The target is an LSM domain-containing protein from Euryarchaeota.

Target sequence: MPAKRKYWDEFERNLGKLVEVHTFDGKVYRGFLSSYEEKHGNIYLERVKEKREIDGEERFEVVEGVGIAFRGHNVTRIIFLER

Starting antibody Fv, numbered sequentially along each chain: VH: QVQLQESGPGLVKPSETLSLTCTVSGGSIRDNSLTVGWIRQPPGKGLEWIGSIDSDGRTNYNPSLKSRVTISVDTSKNQFSLKMNSMTAADTAVYYCARELLELDFQGGGRMDYFFDYWGQGTLVTVSS VL: QSALTQPPSVSGAPGQRVAISCTGSSANIGGGFAVHWYQQLPRTAPKLLIYGNSERPSGVPDRFSGSQSGTSASLVITGLQPEDEADYFCQSDDEDGNLRVFGTGTKVTVL

Backbone model:
């Protein structure tokens, strides 16, 4: 149906833009959308930060490396912070 | 942090056209890929979505208002605009612009949900002869 | 497109629990679209309180919680405080996400 293609169009429009990804283990990440794969729902982010609790405060901390690949079955929610 | 402020005339005569602006500060519309919605609230009543526009100028309108509403963006002025023709007393309301975010729920088959996480202060528009 | 239905008002004493219902249809909440909640203090703009049925933005106390079942959603306030006296609106998307639909609003009174 057109609705499923409509939402992947949002991924295409938002390449290079900031997104927030929530995973089944309760973790929250922010990073810039570098690519995606519709067939398996895989999502690739660069310059990733992970939400952590530091001294009772929530902060986004840099995840070292070139980026993170998220497998679609591990993702619960995506928020387009730049759209 | 990006901030939104509505401005325009407080008083509009019946049958005239309302023109409002939403001025963005603390960041650029283009660099932040900012999407806003316009929402109005008659005094003492509920909220009504008017329409939304992204930084590329793509619009979505409430079908009940679409025939007389135009929403636009001017990235060089860092402003969004609302134009509403043929104003009547029923259009008296506080008009808000608010940042619109898109959420995708992968567990729900990828349904798209829109919500408004940051609102301007609003501007009262009264339609009176 | 009809608004989502909310009770016009609810009340409770400080420290008590109140619940606000938001009733939609198969075209919106019952179609799997999430419900979002806004708090509007007197003479102020609405403020996002809950998104995605149950997610709290940073800074919203955990005494506010949201849930959804069938064609309805609920906002629960526990430990009711005087500053919670406000109007509360639910919001969802109608048919394919082409219409943002707000609830009729609920005034919470703290006795």
């Amino acid at each position: 149906m057109p609705a499923k293609r409509k939402y992947w169009d949002e991924f295409e429009r938002n390449l290079g833009k900031l997104v927030e990804v929530h995973t089944f283990d309760g973790k929250v990440y922010r990073g810039f959308l570098s690519s995606y794969e519709e067939k398996h729902g895989n999502i690739y982010l660069e310059r990733v930060k992970e939400k952590r609790e530091i001294d009772g405060e929530e902060r986004f901390e840099v995840v070292e490396g070139v980026g993170i690949a998220f497998r679609g079955h591990n993702v619960t929610r995506i928020i387009f912070l730049e759209r | 942090q990006v901030q939104l402020q509505e401005s325009g005339p407080g008083l509009v005569k019946p049958s005239e056209t309302l023109s409002l602006t939403c001025t963005v500060s603390g960041g650029s519309i283009r660099d932040n890929s900012l999407t806003v919605g316009w929402i109005r609230q008659p005094p003492g009543k509920g909220l009504e979505w008017i329409g939304s526009i992204d930084s590329d100028g793509r619009t979505n309108y409430n079908p009940s208002l679409k025939s007389r509403v135009t929403i636009s963006v001017d990235t060089s002025k860092n402003q969004f605009s609302l134009k509403m023709n043929s104003m009547t007393a029923a259009d008296t309301a506080v008009y808000y612009c608010a940042r619109e975010l898109l959420e995708l729920d992968f567990q729900g088959g990828g349904r798209m949900d829109y919500f408004f996480d940051y609102w301007g202060q609003g501007t009262l528009v009264t339609v009176s002869s | 497109q009809s608004a989502l239905t909310q009770p016009p008002s609810v009340s409770g004493a400080p420290g008590q629990r109140v619940a606000i219902s938001c009733t939609g249809s198969s075209a919106n909440i019952g179609g799997g679209f999430a419900v979002h909640w806004y708090q509007q203090l007197p003479r102020t703009a609405p403020k996002l309180l809950i998104y995605g049925n149950s997610e709290r933005p940073s800074g919203v106390p955990d005494r506010f919680s949201g849930s959804q079942s069938g064609t309805s959603a609920s906002l629960v306030i526990t430990g009711l405080q005087p500053e919670d006296e406000a109007d509360y609106f639910c919001q969802s998307d109608d048919e394919d996400g082409n219409l943002r639909v707000f609830g009729t609003g609920t005034k919470v009174t703290v006795l």

All structures and binding effects here were computed rather than measured, and may be mistaken.

## Candidate 1: heavy 33

With heavy serine 33 to arginine, predicted engagement of the target waned. In CDR-H1, the serine had rested against target Lys17, Glu82 and Arg83, with a backbone hydrogen bond to Arg83. Arginine kept these contacts but brought a positive charge near Lys17, and repulsion was the likely cost. The starting design remained the running best.

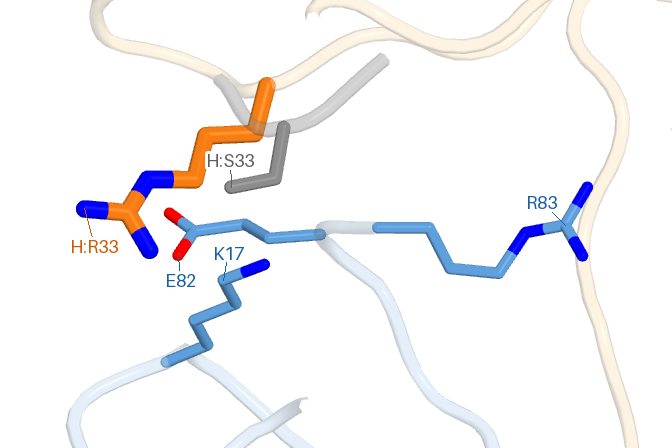
Heavy serine 33 to arginine, with the old side chain in gray, the new in orange, and target Lys17, Glu82 and Arg83 in blue. The close-ups each come from a single predicted structure, whose polar contacts are dashed; the discussion ignores those that don't recur across predictions.

## Candidate 2: heavy 35 and 101

The predicted effect of heavy threonine 35 to aspartate with heavy leucine 101 to tryptophan was a large reduction in binding. The threonine had touched target Arg83, and the leucine, in CDR-H3, had lain against target Ile79 and Leu81. The variant could not be placed reliably, so its contacts were unknown. Tryptophan may have been too bulky, but the aspartate could also have been responsible. Both were dropped.

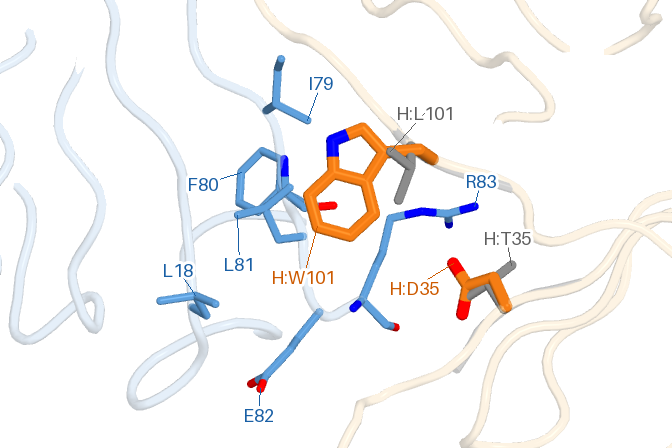
Heavy leucine 101 to tryptophan and threonine 35 to aspartate, overlaid on the earlier design's pose, with target Leu18 and Ile79 through Arg83.

## Candidate 3: heavy 58 and 104

Heavy arginine 58 to glutamate and heavy leucine 104 to phenylalanine brought modelled binding down. Glutamate removed a like-charge approach to target Arg13 but found no stable partner. Phenylalanine kept the leucine's contacts with target Tyr7 and Phe11 and its backbone bond to Ile78, but lost Phe80. Heavy Ser33 also let go of target Arg83. The ring may have fitted poorly, though neither substitution was isolated, and neither was kept.

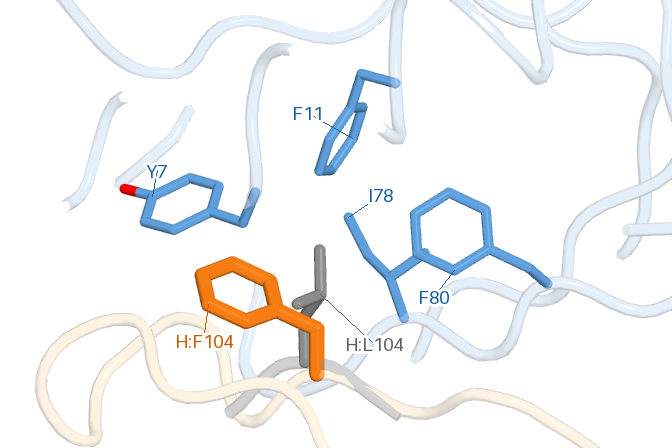
Heavy leucine 104 to phenylalanine, with target Tyr7, Phe11, Ile78 and Phe80.

## Candidate 4: heavy 101 and 109

In the variant with heavy leucine 101 to glutamate and heavy glycine 109 to tyrosine, predicted recognition was far poorer. No dependable model of the complex emerged. A carboxylate would be a poor partner for the hydrophobic target Ile79 and Leu81, while replacing the glycine, which had only grazed target Lys4, might have restricted the loop. The pair was discarded.

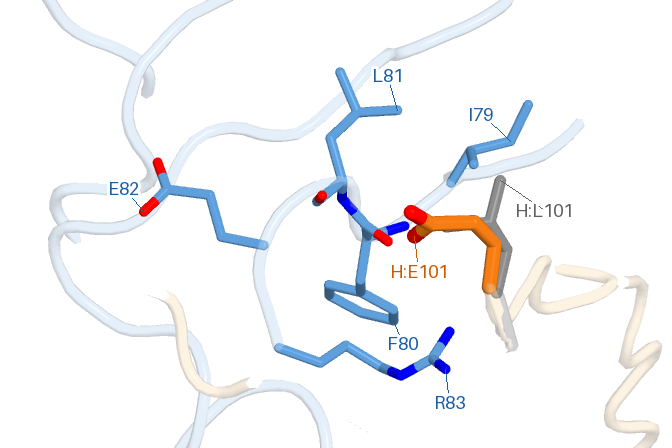
Heavy leucine 101 to glutamate, with target Ile79 through Arg83.

## Candidate 5: heavy 112 and 114

Changing heavy methionine 112 to glutamate and heavy tyrosine 114 to aspartate hurt predicted binding severely. Glutamate retained the methionine's contact with target Tyr7 but lost Lys6. Aspartate replaced the tyrosine's packing against target Arg83 with a salt bridge, while heavy Ser33 lost its backbone bond to that residue. The new ion pair apparently could not repay the lost packing, and the running best stood.

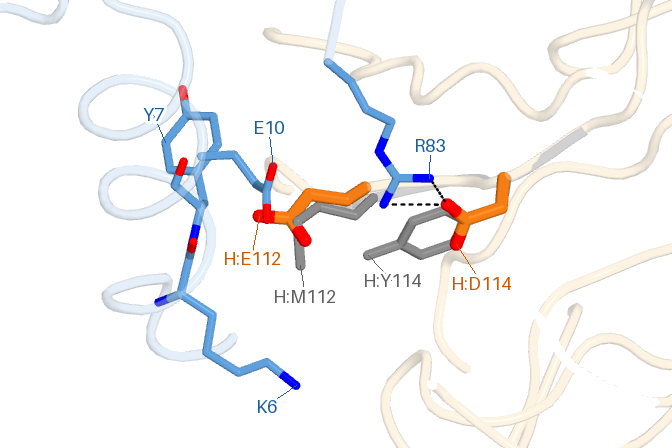
Heavy methionine 112 to glutamate and tyrosine 114 to aspartate, with target Lys6, Tyr7, Glu10 and Arg83.

## Candidate 6: heavy 102

For heavy leucine 102 to methionine, predicted affinity went up. Both residues touched target Glu10, Phe80 and Arg83 and made a backbone bond to Phe80. The differences lay elsewhere: heavy Phe106 reached target Trp8 and Gly41, and heavy Gln107 bonded to the backbone of target Gly72, although heavy Ser33 released target Arg83. The flexible methionine may have let the loop settle differently, but its own contacts did not explain the gain. This became the running best.

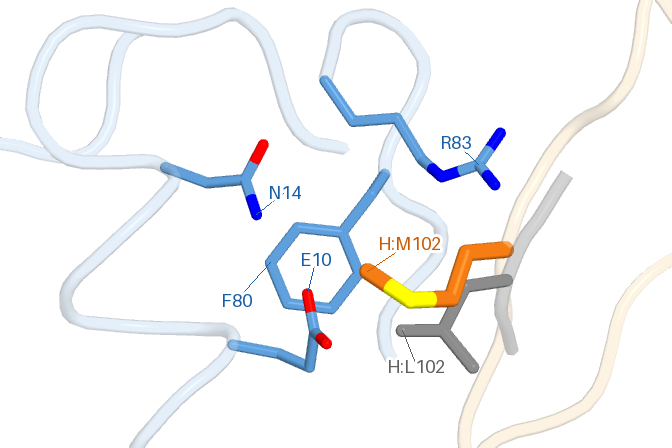
Heavy leucine 102 to methionine, with target Glu10, Asn14, Phe80 and Arg83.

## Candidate 7: heavy 106 and light 96

With heavy phenylalanine 106 to methionine and light aspartate 96 to glutamate, computed engagement persisted essentially unchanged. Methionine gave up target Trp8, Gly41, Ile43 and Gly72 but held Val75, Thr76, Ile78 and the backbone bond to Thr76, suggesting that these mattered more. Either acid at light 96 only brushed target Lys6. Neither substitution was adopted.

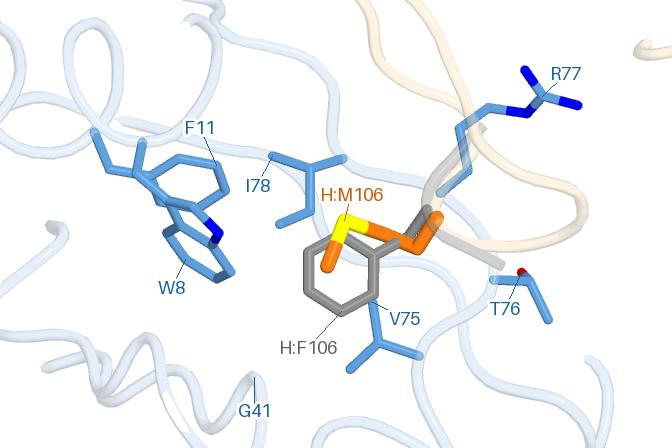
Heavy phenylalanine 106 to methionine, with target Trp8, Phe11, Gly41 and Val75 through Ile78.

## Candidate 8: heavy 35 and 104

The modelled effect of heavy threonine 35 to alanine with heavy leucine 104 to isoleucine was an improvement. Alanine still touched target Arg83. Isoleucine kept target Tyr7 and the backbone bond to Ile78, and traded packing on Phe11 for packing on Ile78. Its beta-branched side chain favors an extended backbone, which may have suited pairing with this target strand. Heavy Ser33 regained its bond to target Arg83, and heavy Arg58 formed a salt bridge with target Glu10. The credit could not be divided, and both substitutions entered the running best.

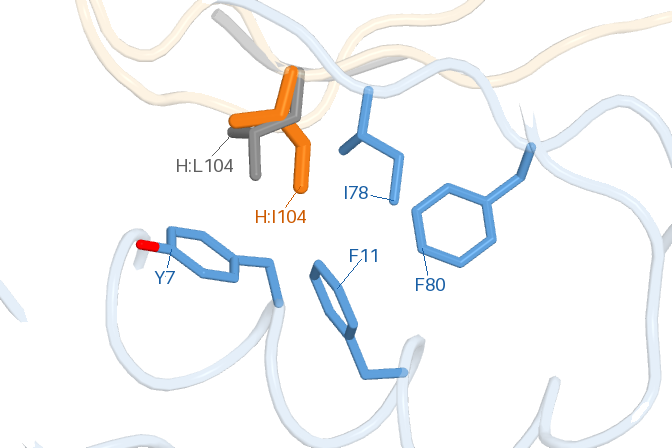
Heavy leucine 104 to isoleucine, with target Tyr7, Phe11, Ile78 and Phe80.

## Candidate 9: heavy 102

Reverting heavy methionine 102 to leucine left predicted binding flat. Leucine kept the contacts with target Glu10 and Phe80 and added Arg83, while heavy Asp105 lost its packing against target Arg77. Methionine stayed, but its earlier advantage appeared to depend on the surrounding sequence.

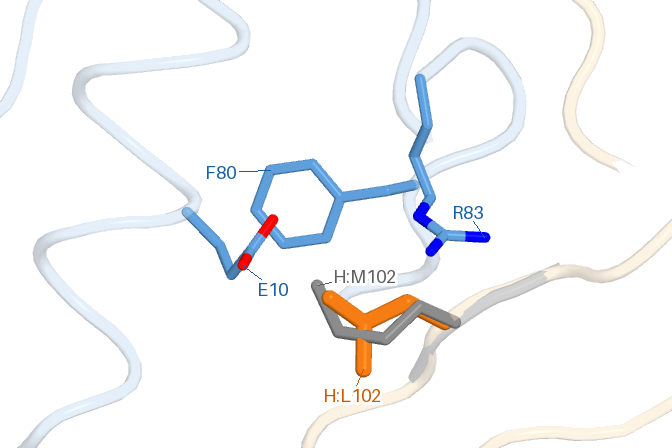
Heavy methionine 102 to leucine, with target Glu10, Phe80 and Arg83.

## Candidate 10: heavy 35 and 102

In the variant with heavy alanine 35 to glycine and heavy methionine 102 to phenylalanine, modelled recognition was poorer. Glycine scarcely reached target Arg83, whereas phenylalanine kept the methionine's contacts and added Arg83. Nearby, heavy Glu100 lost a backbone hydrogen bond to target Arg83, and heavy Leu101 left target Ile79. The missing methyl group or the rigid ring may have unsettled the start of CDR-H3. Both were dropped.

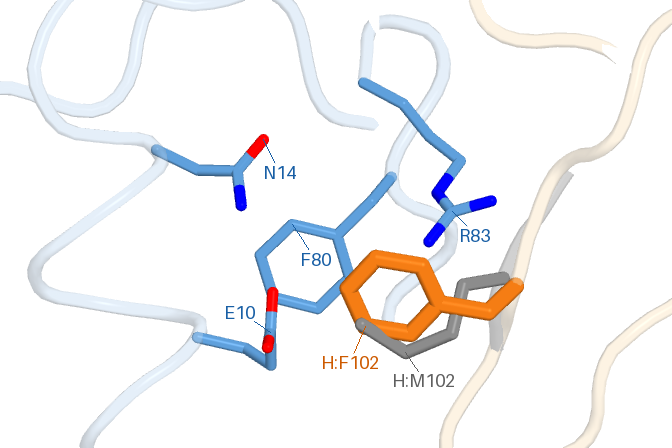
Heavy methionine 102 to phenylalanine, with target Glu10, Asn14, Phe80 and Arg83.

## Candidate 11: light 58

Changing light serine 58 to asparagine was neutral for predicted binding. The CDR-L2 serine had hydrogen-bonded to target Glu58, which asparagine hardly touched. That bond seemed to contribute little, and the running best was unchanged.

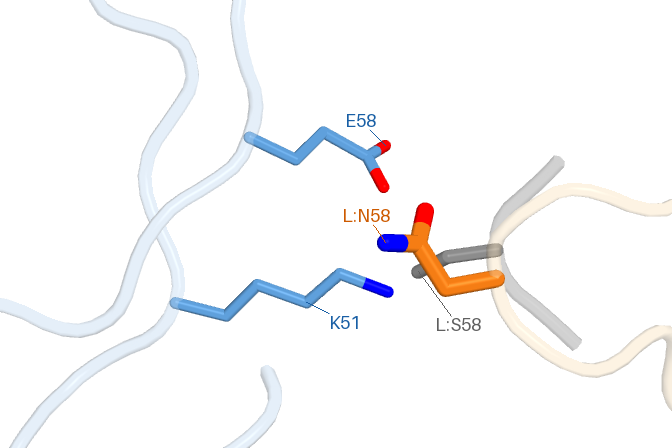
Light serine 58 to asparagine, with target Lys51 and Glu58.

## Candidate 12: heavy 29 and 110

For heavy isoleucine 29 to glycine with heavy glycine 110 to aspartate, computed affinity rose. Position 29 made no lasting target contact either way. At 110, where glycine had skimmed target Lys4 and Tyr7, aspartate formed a salt bridge with Arg5 and packed against Tyr7. Heavy Ser55 also gained hydrogen bonds to target Lys17 and Arg83. An acid plausibly suited the target's basic N-terminal stretch, but an indirect effect of glycine 29 could not be excluded. Both were carried into the running best.

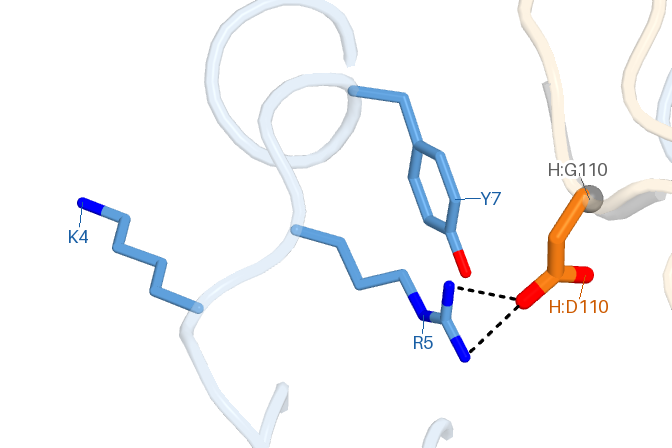
Heavy glycine 110 to aspartate, with target Lys4, Arg5 and Tyr7.

## Candidate 13: heavy 54

With heavy aspartate 54 to serine, predicted engagement held steady. Packing against target Arg83 faded to a marginal touch, and heavy Asp110 lost its salt bridge to target Arg5. Neither interaction therefore looked essential. Aspartate was retained.

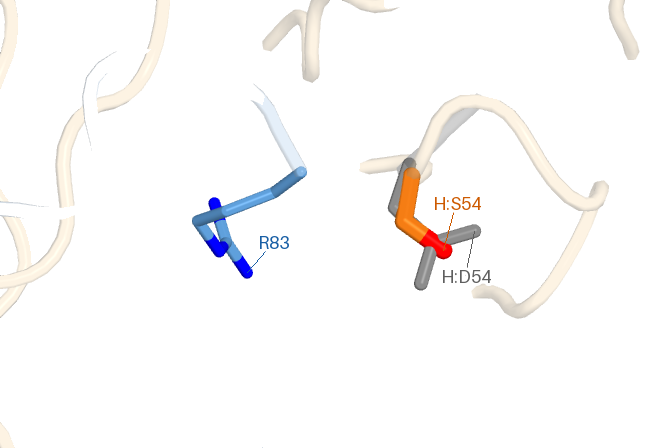
Heavy aspartate 54 to serine, with target Arg83.

## Candidate 14: heavy 30 and 33

The computed effect of heavy arginine 30 to asparagine with heavy serine 33 to threonine was neutral. Asparagine forfeited a salt bridge to target Glu82, while threonine added a hydrogen bond to Glu82 and preserved the backbone bond to Arg83. These changes may have cancelled, or both may have been minor. Neither was kept.

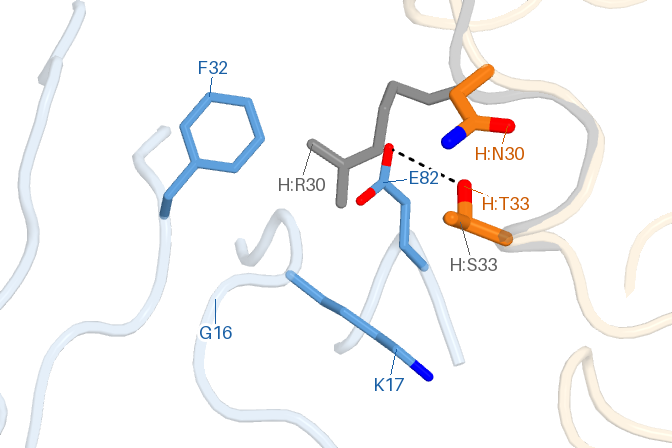
Heavy serine 33 to threonine and arginine 30 to asparagine, with target Gly16, Lys17, Phe32 and Glu82.

## Candidate 15: heavy 101 and light 51

Heavy leucine 101 to serine and light tyrosine 51 to aspartate lowered modelled binding. Serine was too short to retain the leucine's packing on target Ile79 and Leu81. Aspartate gave up the framework tyrosine's contact with Ile79 and formed a salt bridge to target Arg77, but heavy Asp105 lost its own bridge there. Heavy Phe115 and Arg99 picked up contacts with the hydrophobic patch, apparently without making up the loss. The pair was discarded.

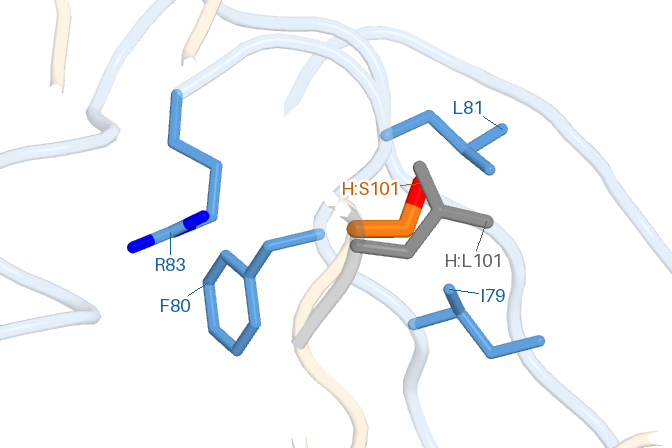
Heavy leucine 101 to serine, with target Ile79, Phe80, Leu81 and Arg83.

## Candidate 16: heavy 99

In the heavy arginine 99 to tryptophan variant, predicted recognition was intact. Arginine had only grazed target Leu81, whereas tryptophan packed against it and hydrogen-bonded to its backbone. The contacts did not explain the lack of a gain, and arginine stayed.

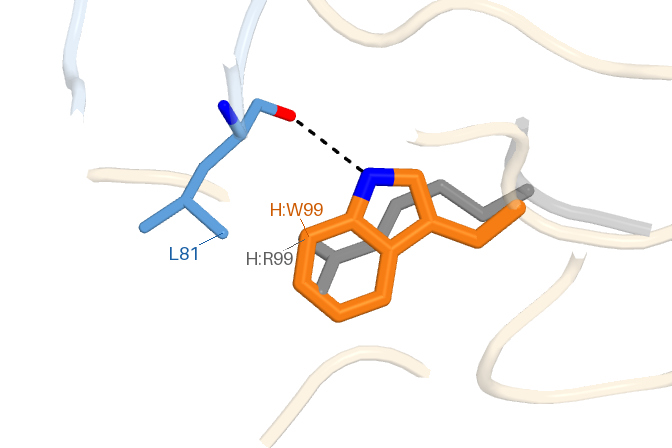
Heavy arginine 99 to tryptophan, with target Leu81.

## Candidate 17: heavy 33 and 58

Changing heavy serine 33 to glutamine and heavy arginine 58 to aspartate made little difference to predicted binding. Glutamine preserved the serine's contacts with target Glu82 and Arg83, consistent with charge, more than size, having been arginine's problem at 33. Aspartate exchanged a salt bridge with target Glu10 for one with Arg13, suggesting that either charge could find a partner. The running best stood.

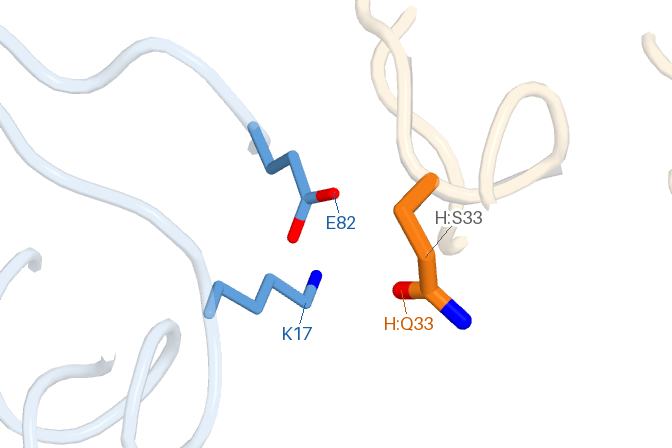
Heavy serine 33 to glutamine, with target Lys17 and Glu82.

## Candidate 18: heavy 55 and light 52

For heavy serine 55 to methionine with light glycine 52 to serine, predicted affinity fell. Methionine kept the backbone bond to target Arg83 but lost the hydroxyl's bonds to Lys17 and the Arg83 backbone. The light serine gained a hydrogen bond to target Arg77, while heavy Asp105 lost its packing there. Losing the heavy-chain hydroxyl was a plausible cause, though it was not isolated. Neither substitution was kept.

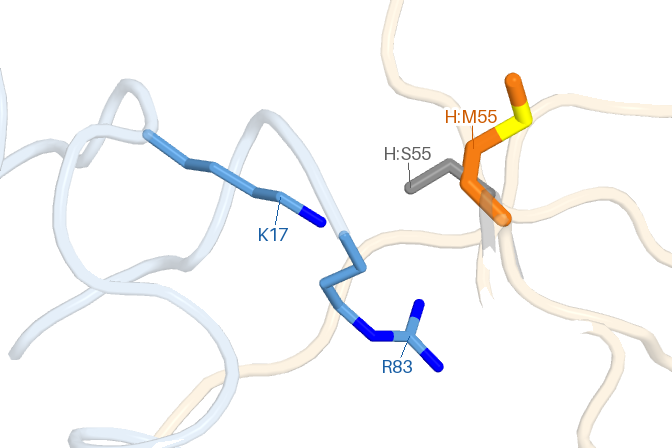
Heavy serine 55 to methionine, with target Lys17 and Arg83.

## The resulting design and what the target wants

Candidate 12 was the overall best, with a confidently modelled interface and far better predicted binding than the start. It carried heavy isoleucine 29 to glycine, threonine 35 to alanine, leucine 102 to methionine, leucine 104 to isoleucine and glycine 110 to aspartate.

Final sequence: VH: QVQLQESGPGLVKPSETLSLTCTVSGGSGRDNSLAVGWIRQPPGKGLEWIGSIDSDGRTNYNPSLKSRVTISVDTSKNQFSLKMNSMTAADTAVYYCARELMEIDFQGGDRMDYFFDYWGQGTLVTVSS VL: QSALTQPPSVSGAPGQRVAISCTGSSANIGGGFAVHWYQQLPRTAPKLLIYGNSERPSGVPDRFSGSQSGTSASLVITGLQPEDEADYFCQSDDEDGNLRVFGTGTKVTVL

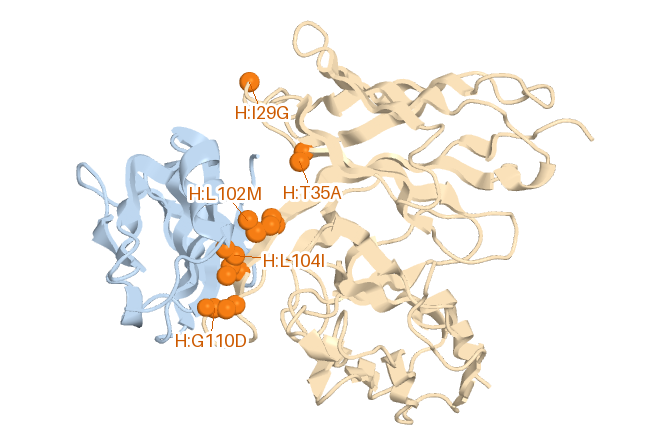
The final complex, with the target in pale blue, the binder in pale orange and the side chains that differ from the start as orange spheres.

The predictions favored a CDR-H3 running along the target strand, with heavy 102, 104 and 106 making backbone bonds to target Phe80, Ile78 and Thr76. Preferred side chains were hydrophobic: methionine or leucine at 102, isoleucine at 104, and phenylalanine or methionine at 106. They also favored keeping heavy Leu101 and light Tyr51 over target Ile79, heavy Met112 against target Lys6 and Tyr7, and heavy Tyr114 against target Arg83.

Around this core, the favored design met target Arg83, Arg77 and Arg5 with acids at heavy 100, 103, 105 and 110 and light 55. It had alanine at heavy 35, a hydroxyl at heavy 55 and an uncharged polar residue at heavy 33.

The predictions argued against positive charge beside target Lys17. Less directly, since the substitutions came in pairs, they also disfavored aromatic rings at heavy 102 or 104, replacing heavy Leu101, and trading hydrophobic packing for salt bridges.